Mutating a minibinder against a CobE/GbiG domain

The surface that the binder covered centred on an exposed strand, a short loop and the helix that follows it, and mixed nonpolar side chains with charged ones. It belonged to a CobE/GbiG C-terminal domain-containing protein from Pseudomonadota, and the binder was a helical miniprotein of 89 residues. All structures and effects on binding here are a prediction model's estimates, not measurements.

Target sequence: MASGDAGFTMGFLKALGWRMIAIGIGGNSLANERDFLDAIESARRELEGGDTVATLATASFAPRAEAAAKEAAVSYRPLMLIALRERSGDCVTRSERSLSLYGINSIAEAAALFAAGPGSQLVMPRRIIGNITVAAARSVDAGRRPK

Starting binder: SYKEIKKILEKLLKIIQSLIKLAKKNKLKDKQLHGDLKVVEAFIKSNIKYAEEGDKMSEADLIQNIPDAMWAIWKLGKKIMKLIKEQNQ

Structure prediction before any mutation:
Amino acid sequence: MASGDAGFTMGFLKALGWRMIAIGIGGNSLANERDFLDAIESARRELEGGDTVATLATASFAPRAEAAAKEAAVSYRPLMLIALRERSGDCVTRSERSLSLYGINSIAEAAALFAAGPGSQLVMPRRIIGNITVAAARSVDAGRRPK
Amino acid sequence: SYKEIKKILEKLLKIIQSLIKLAKKNKLKDKQLHGDLKVVEAFIKSNIKYAEEGDKMSEADLIQNIPDAMWAIWKLGKKIMKLIKEQNQ
Repeated sequence: MASGDAGFTMGFLKALGWRMIAIGIGGNSLANERDFLDAIESARRELEGGDTVATLATASFAPRAEAAAKEAAVSYRPLMLIALRERSGDCVTRSERSLSLYGINSIAEAAALFAAGPGSQLVMPRRIIGNITVAAARSVDAGRRPK
Repeated sequence: SYKEIKKILEKLLKIIQSLIKLAKKNKLKDKQLHGDLKVVEAFIKSNIKYAEEGDKMSEADLIQNIPDAMWAIWKLGKKIMKLIKEQNQ
């Protein structure tokens, strides 16, 4: 086992392939808080994980997504559009609504990819659950958990 | 603490406001620049408000927003310097 150094502990976890998963989420104007909560819980169940929920902070649905993440006891990451634009080209699906409103191929996919860090990869492409879209991405490296 | 988080965010606010002034002073033309600068400023202001209220967002979540703001400032700062250089050629 490691010498007790936090750096050695994180290096050991990375060697074992531990990686964080970020859930990206979006919704239409009809999506309520319960819809977001159900989608977050469904995604986390399928992924057997999900360390954070991320979305576009300025979107009209964002307060409902934030409240749902809080209810699910999952970390919440509000993201700026410039952040989503950084990863939009790495999306594997396209949402006409997302492109028309924000110039982003998929809000859910871009948010997941950005929140999971540089070089992250989709492990759940955009999925539509009623009024909600979800996606998930996994980091390249194990995240640091100083807490 | 929320107090320390607020102090950091206030420093970032001054930095983004300085970038906004620099972009305006140089009359930089770019389709997205000025909008992006205003969005980053608003994001920082919103997080300062969360730190002041203390009950709307956890310290852990709020701390995670600091690197995102710093990344955006860095990205826009680089873009501004590039545009100034191109304008002066």

Each variant was made from, and compared with, the best design so far, called the template. Mutations always refer to the binder.

When the binder took on D61→A + N65→Q, its predicted engagement with the target was impaired. On helix 3, D61 had hydrogen-bonded to target S75 and the backbone of target Y76, which alanine's side chain could not do. Binder Q65 gained a bond to the backbone of target P78, but binder F43 lost its contact with that proline.

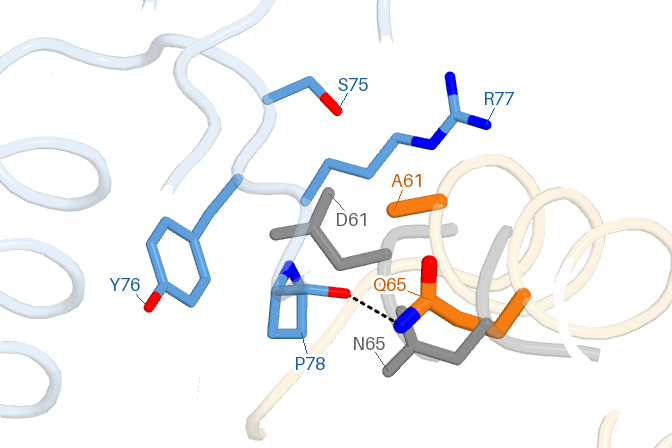
D61→A + N65→Q beside target S75, Y76 and P78, with old side chains in gray, new ones in orange and target residues in blue. Dashes in these pictures mark polar contacts in a single prediction; the text counts only contacts that most of the models share.

When V40→Y was applied, modelled binding weakened sharply. This helix 2 valine had rested against target M80, and with tyrosine the binder could not be placed reliably. The ring was probably too large for the space.

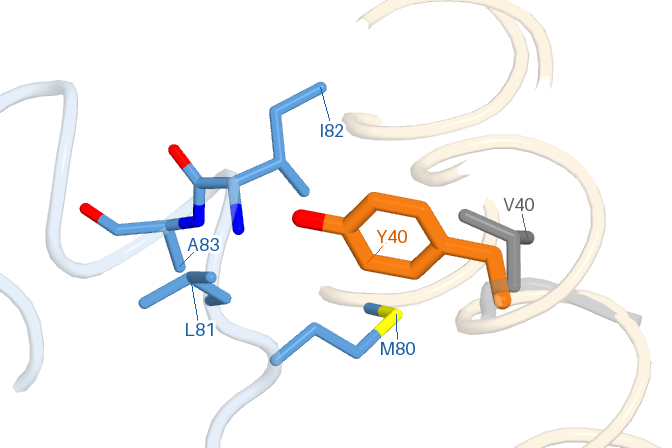
V40→Y laid onto the template's pose, near target M80, L81 and I82.

The Q32→E + Y50→R variant was set against the template, and its computed binding was far superior. Both positions lay on helix 2. E32 kept glutamine's contact with target R85 and added a salt bridge to it, while R50 formed another with target E66, which tyrosine had only grazed. Charge pairing plausibly explained the gain, though neither mutation was tested alone. This variant became the template.

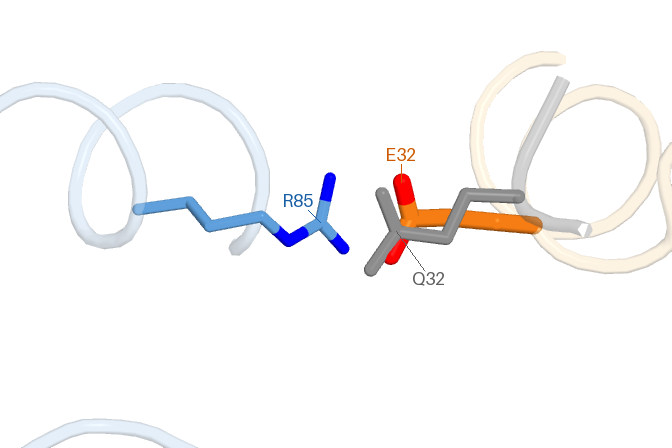
Q32→E beside target R85.

D55→N + A72→S was predicted to make the binder less potent. In a binder loop, position 55 lost its backbone hydrogen bond to target K70, and nearby M57 left target Y76 and P78. On helix 3, A72 had sat against target M80, which the more polar serine only brushed. Either mutation could have been responsible.

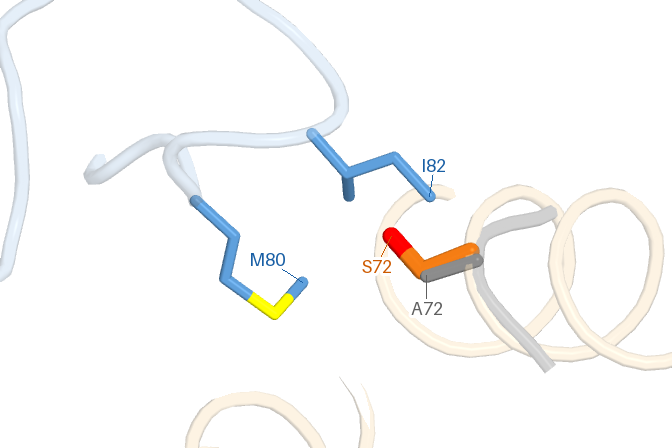
A72→S beside target M80 and I82.

Carrying M57→N + D61→L, the binder was expected to attach far less firmly. Position 57 shifted from target Y76 and P78 to target K70, with which binder D55 now made a salt bridge instead of a backbone bond. L61 took over the contacts with Y76 and P78, but nonpolar packing apparently could not replace aspartate's hydrogen bonds.

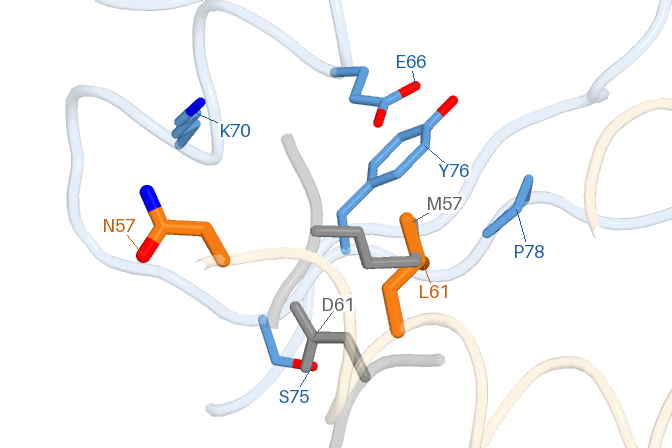
M57→N + D61→L among target K70, S75, Y76 and P78.

M57→Y + Q64→E was, by prediction, a wash. Y57 gave up target Y76 and P78 and merely skimmed target E66, while E64 on helix 3 had less contact with target R77 than glutamine had. Binder D55 also lost its bond to target K70, so these loop contacts seemed dispensable. The template was kept.

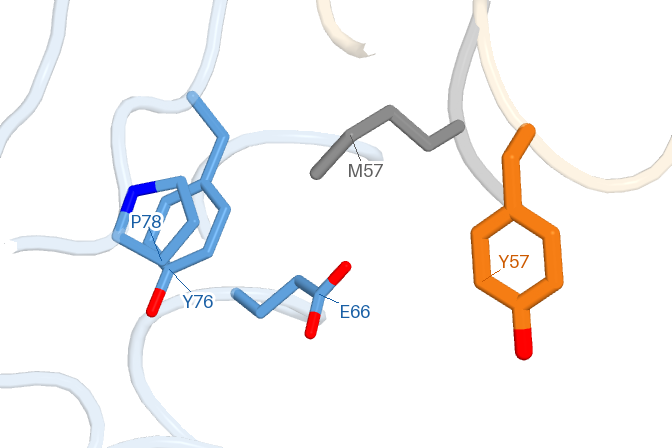
M57→Y near target E66, Y76 and P78.

Once the binder took on D68→E, its modelled engagement was severely impaired. D68 on helix 3 had formed a salt bridge with target R77, and the variant had no dependable docked structure. Glutamate has the same charge but is one carbon longer, which suggested that reach mattered here.

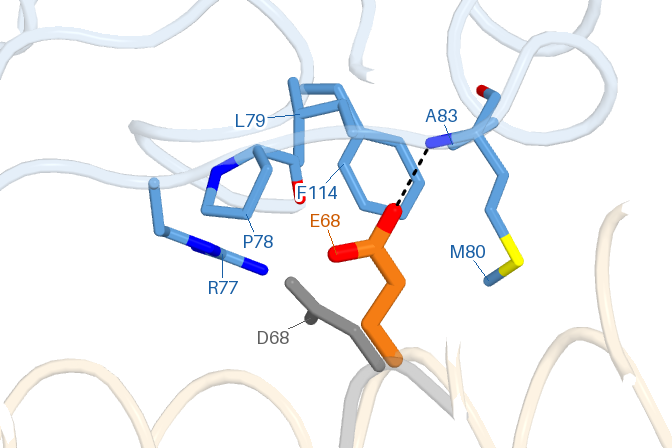
D68→E near target R77, L79 and F114.

With N65→F applied on helix 3, predicted binding weakened greatly. Phenylalanine lay against target P78, as asparagine had, and binder F43 and D61 added packing with target A57 and Y76, respectively. Binder D55 and M57 lost their contacts, but similar losses had been tolerated before, so the contacts did not explain the drop.

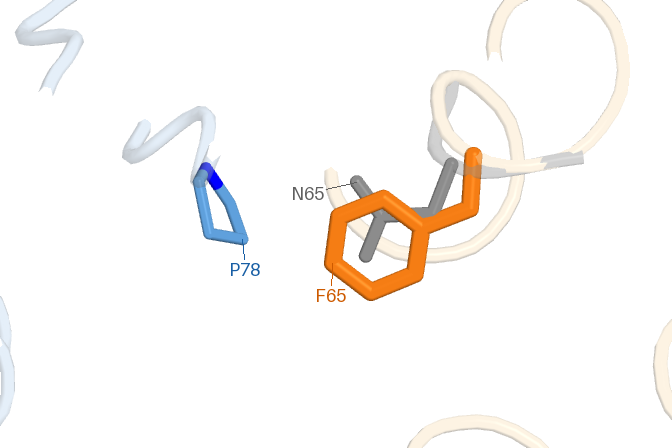
N65→F beside target P78.

Compared with the template, the W71→V + A72→W variant was computed to bind far worse. On helix 3, W71 had covered target I82, A83, E86 and F114, and A72 had met target M80. No trustworthy pose emerged afterwards. Valine may have left the broad patch bare, the new tryptophan may have crowded M80, or both.

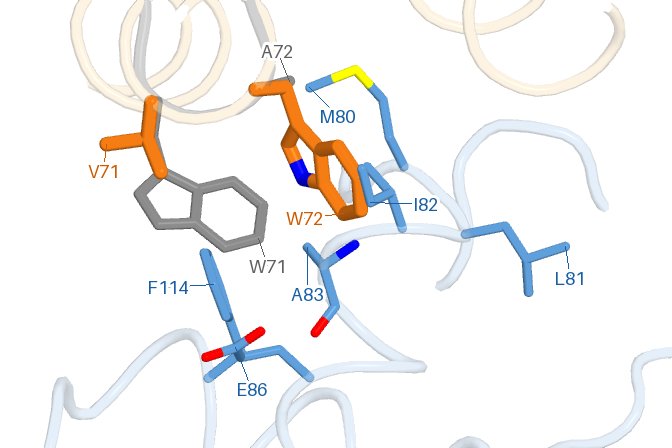
W71→V + A72→W laid onto the template's pose, near target M80, I82, E86 and F114.

E32→Q + D61→A rendered the binder much less potent in the model. Q32 still touched target R85 but lacked the charge for a salt bridge, and A61 lost the bonds to target S75 and Y76. The binder's D55 and M57 contacts went too. Removing two polar anchors at once probably compounded the cost.

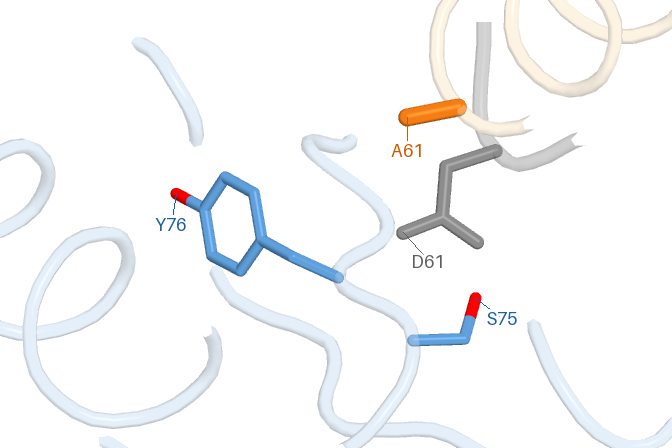
D61→A beside target S75 and Y76.

With A69→Y + A72→G on helix 3, the binder was predicted to hold far less firmly. Y69 pressed against target M80, which A69 had hardly reached, while G72 largely let go of it. Binder D61 lost its bond to target S75, and some loop contacts disappeared. Added bulk may have shifted the helix, and glycine may have destabilized it.

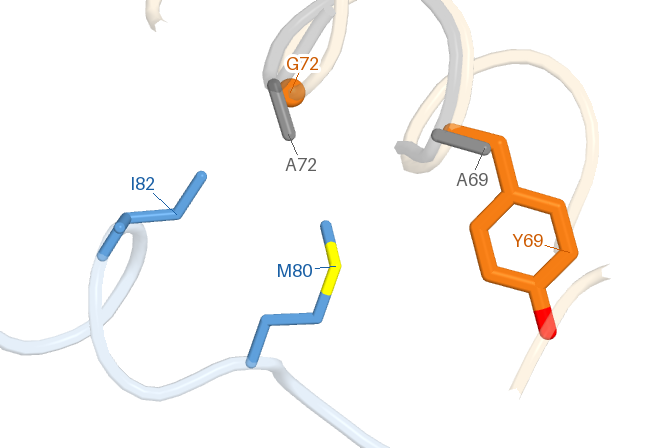
A69→Y + A72→G beside target M80 and I82.

R50→K + D61→E made no clear difference to predicted binding and was not kept. K50 preserved the salt bridge with target E66. E61 still touched target S75 and bonded to the backbone of target Y76, although the bond to S75 and binder M57's packing were lost. Retaining both charges apparently sufficed.

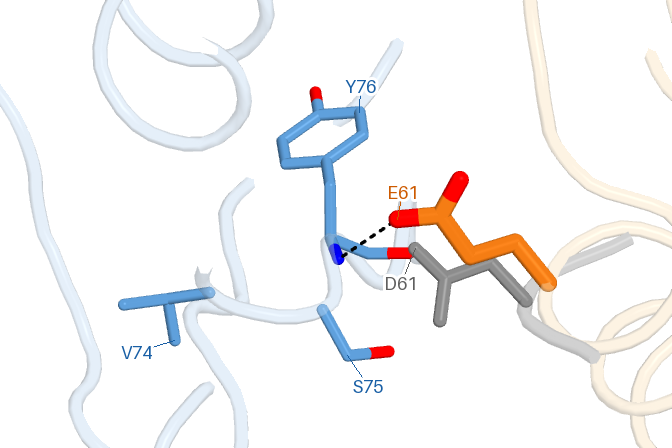
D61→E beside target V74, S75 and Y76.

When the binder took on D61→T alone, its computed engagement was badly impaired. Threonine leaned on target P78 and made neither of aspartate's hydrogen bonds, and the binder's loop contacts rearranged. Together with the earlier variants, this suggested that position 61 needed a carboxylate to accept a hydrogen bond from the target strand's backbone.

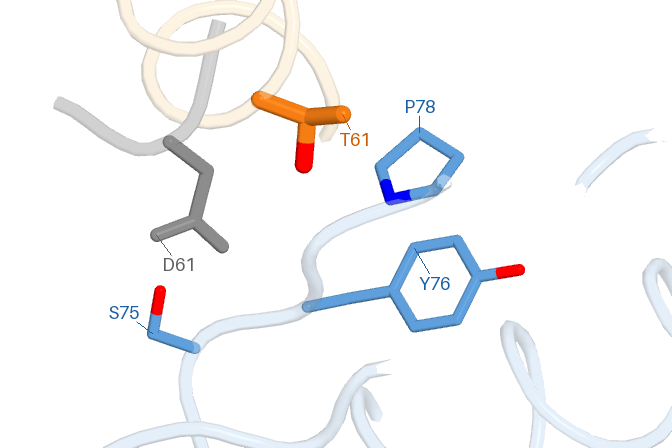
D61→T beside target S75, Y76 and P78.

When V39→E was applied on helix 2, predicted binding strengthened. Valine had touched only target M80. Glutamate kept that contact, reached target L81 and hydrogen-bonded to the backbone of target L81 and I82. These residues begin a helix, where free backbone NH groups welcome a negative charge, a likely reason for the gain. This variant became the template.

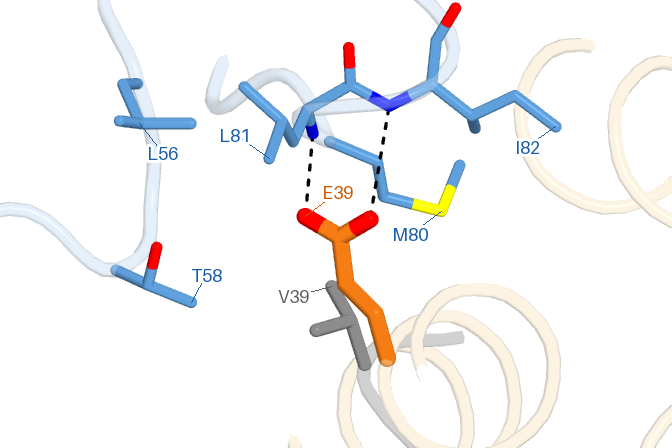
V39→E beside target M80, L81 and I82.

The L76→Y variant was weighed against this template, and its modelled binding was inferior. Tyrosine on helix 3 met target I82, as leucine had, but binder E32, V40 and F43 lost their packing against target R85, M80 and P78, respectively. The larger ring may have nudged helix 2 away.

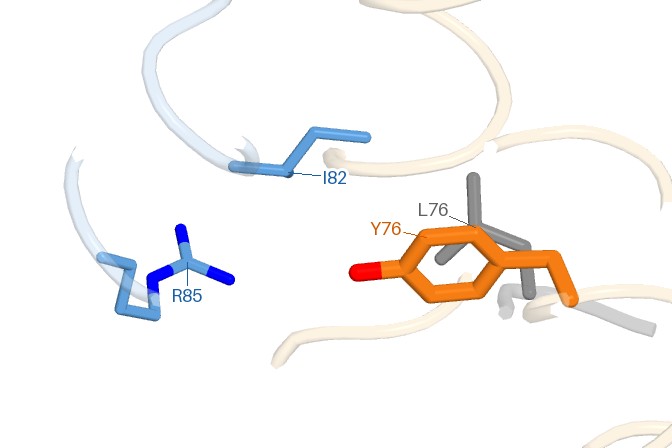
L76→Y beside target I82 and R85.

M57→R + D61→A was expected to leave the binder less potent. R57 traded target Y76 and P78 for target K70, and A61 scarcely reached Y76. The missing aspartate hydrogen bonds were again the likeliest cause.

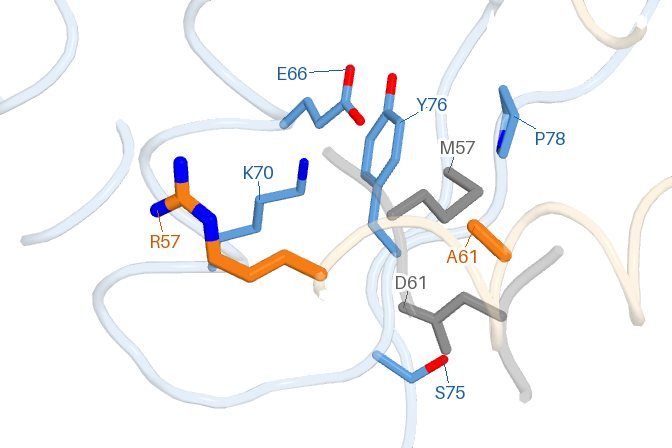
M57→R + D61→A among target K70, S75, Y76 and P78.

Carrying F43→W on helix 2, the binder was predicted to attach about as firmly as before. Tryptophan stayed against target M80 and exchanged packing on target P78 for a hydrogen bond to its backbone. Binder E39 lost its bond to target I82, perhaps offsetting any benefit, and the template stayed unchanged.

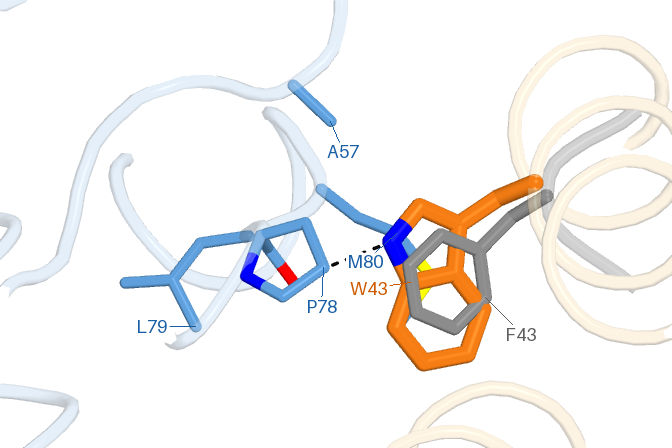
F43→W beside target P78, L79 and M80.

The best design overall carried Q32→E + V39→E + Y50→R. It had a confidently modelled interface, and its predicted binding was far better than the starting binder's.

Final binder: SYKEIKKILEKLLKIIQSLIKLAKKNKLKDKELHGDLKEVEAFIKSNIKRAEEGDKMSEADLIQNIPDAMWAIWKLGKKIMKLIKEQNQ

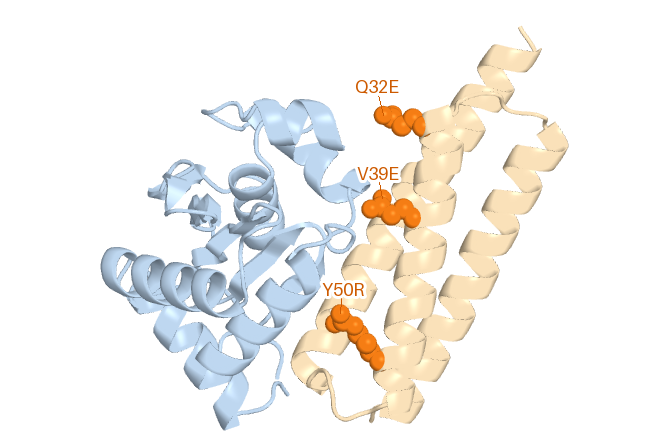
The final complex, with the target in pale blue, the binder in pale orange and the side chains changed from the start as orange spheres.

The predictions favored a closely fitted nonpolar centre. Binder V40, F43 and A72 surrounded target M80, binder L76 met target I82, and the broad ring of binder W71 spanned the patch that included target F114. Position 43 accepted either phenylalanine or tryptophan, but added bulk at 40, 65 or 76 was disfavored, as were the combinations that altered 69, 71 or 72.

Around that centre, they favored complementary charges: binder E32 and D36 facing target R85, arginine or lysine at 50 facing target E66, and aspartate specifically at 68 facing target R77. Binder K75 paired with target E86, though, like D36, it was never varied. They also favored carboxylates on exposed target backbone, from glutamate at 39 and aspartate or glutamate at 61, while the binder's loop contacts seemed to matter less. The changes to avoid were crowding the centre, lengthening D68 and removing the acid at 61.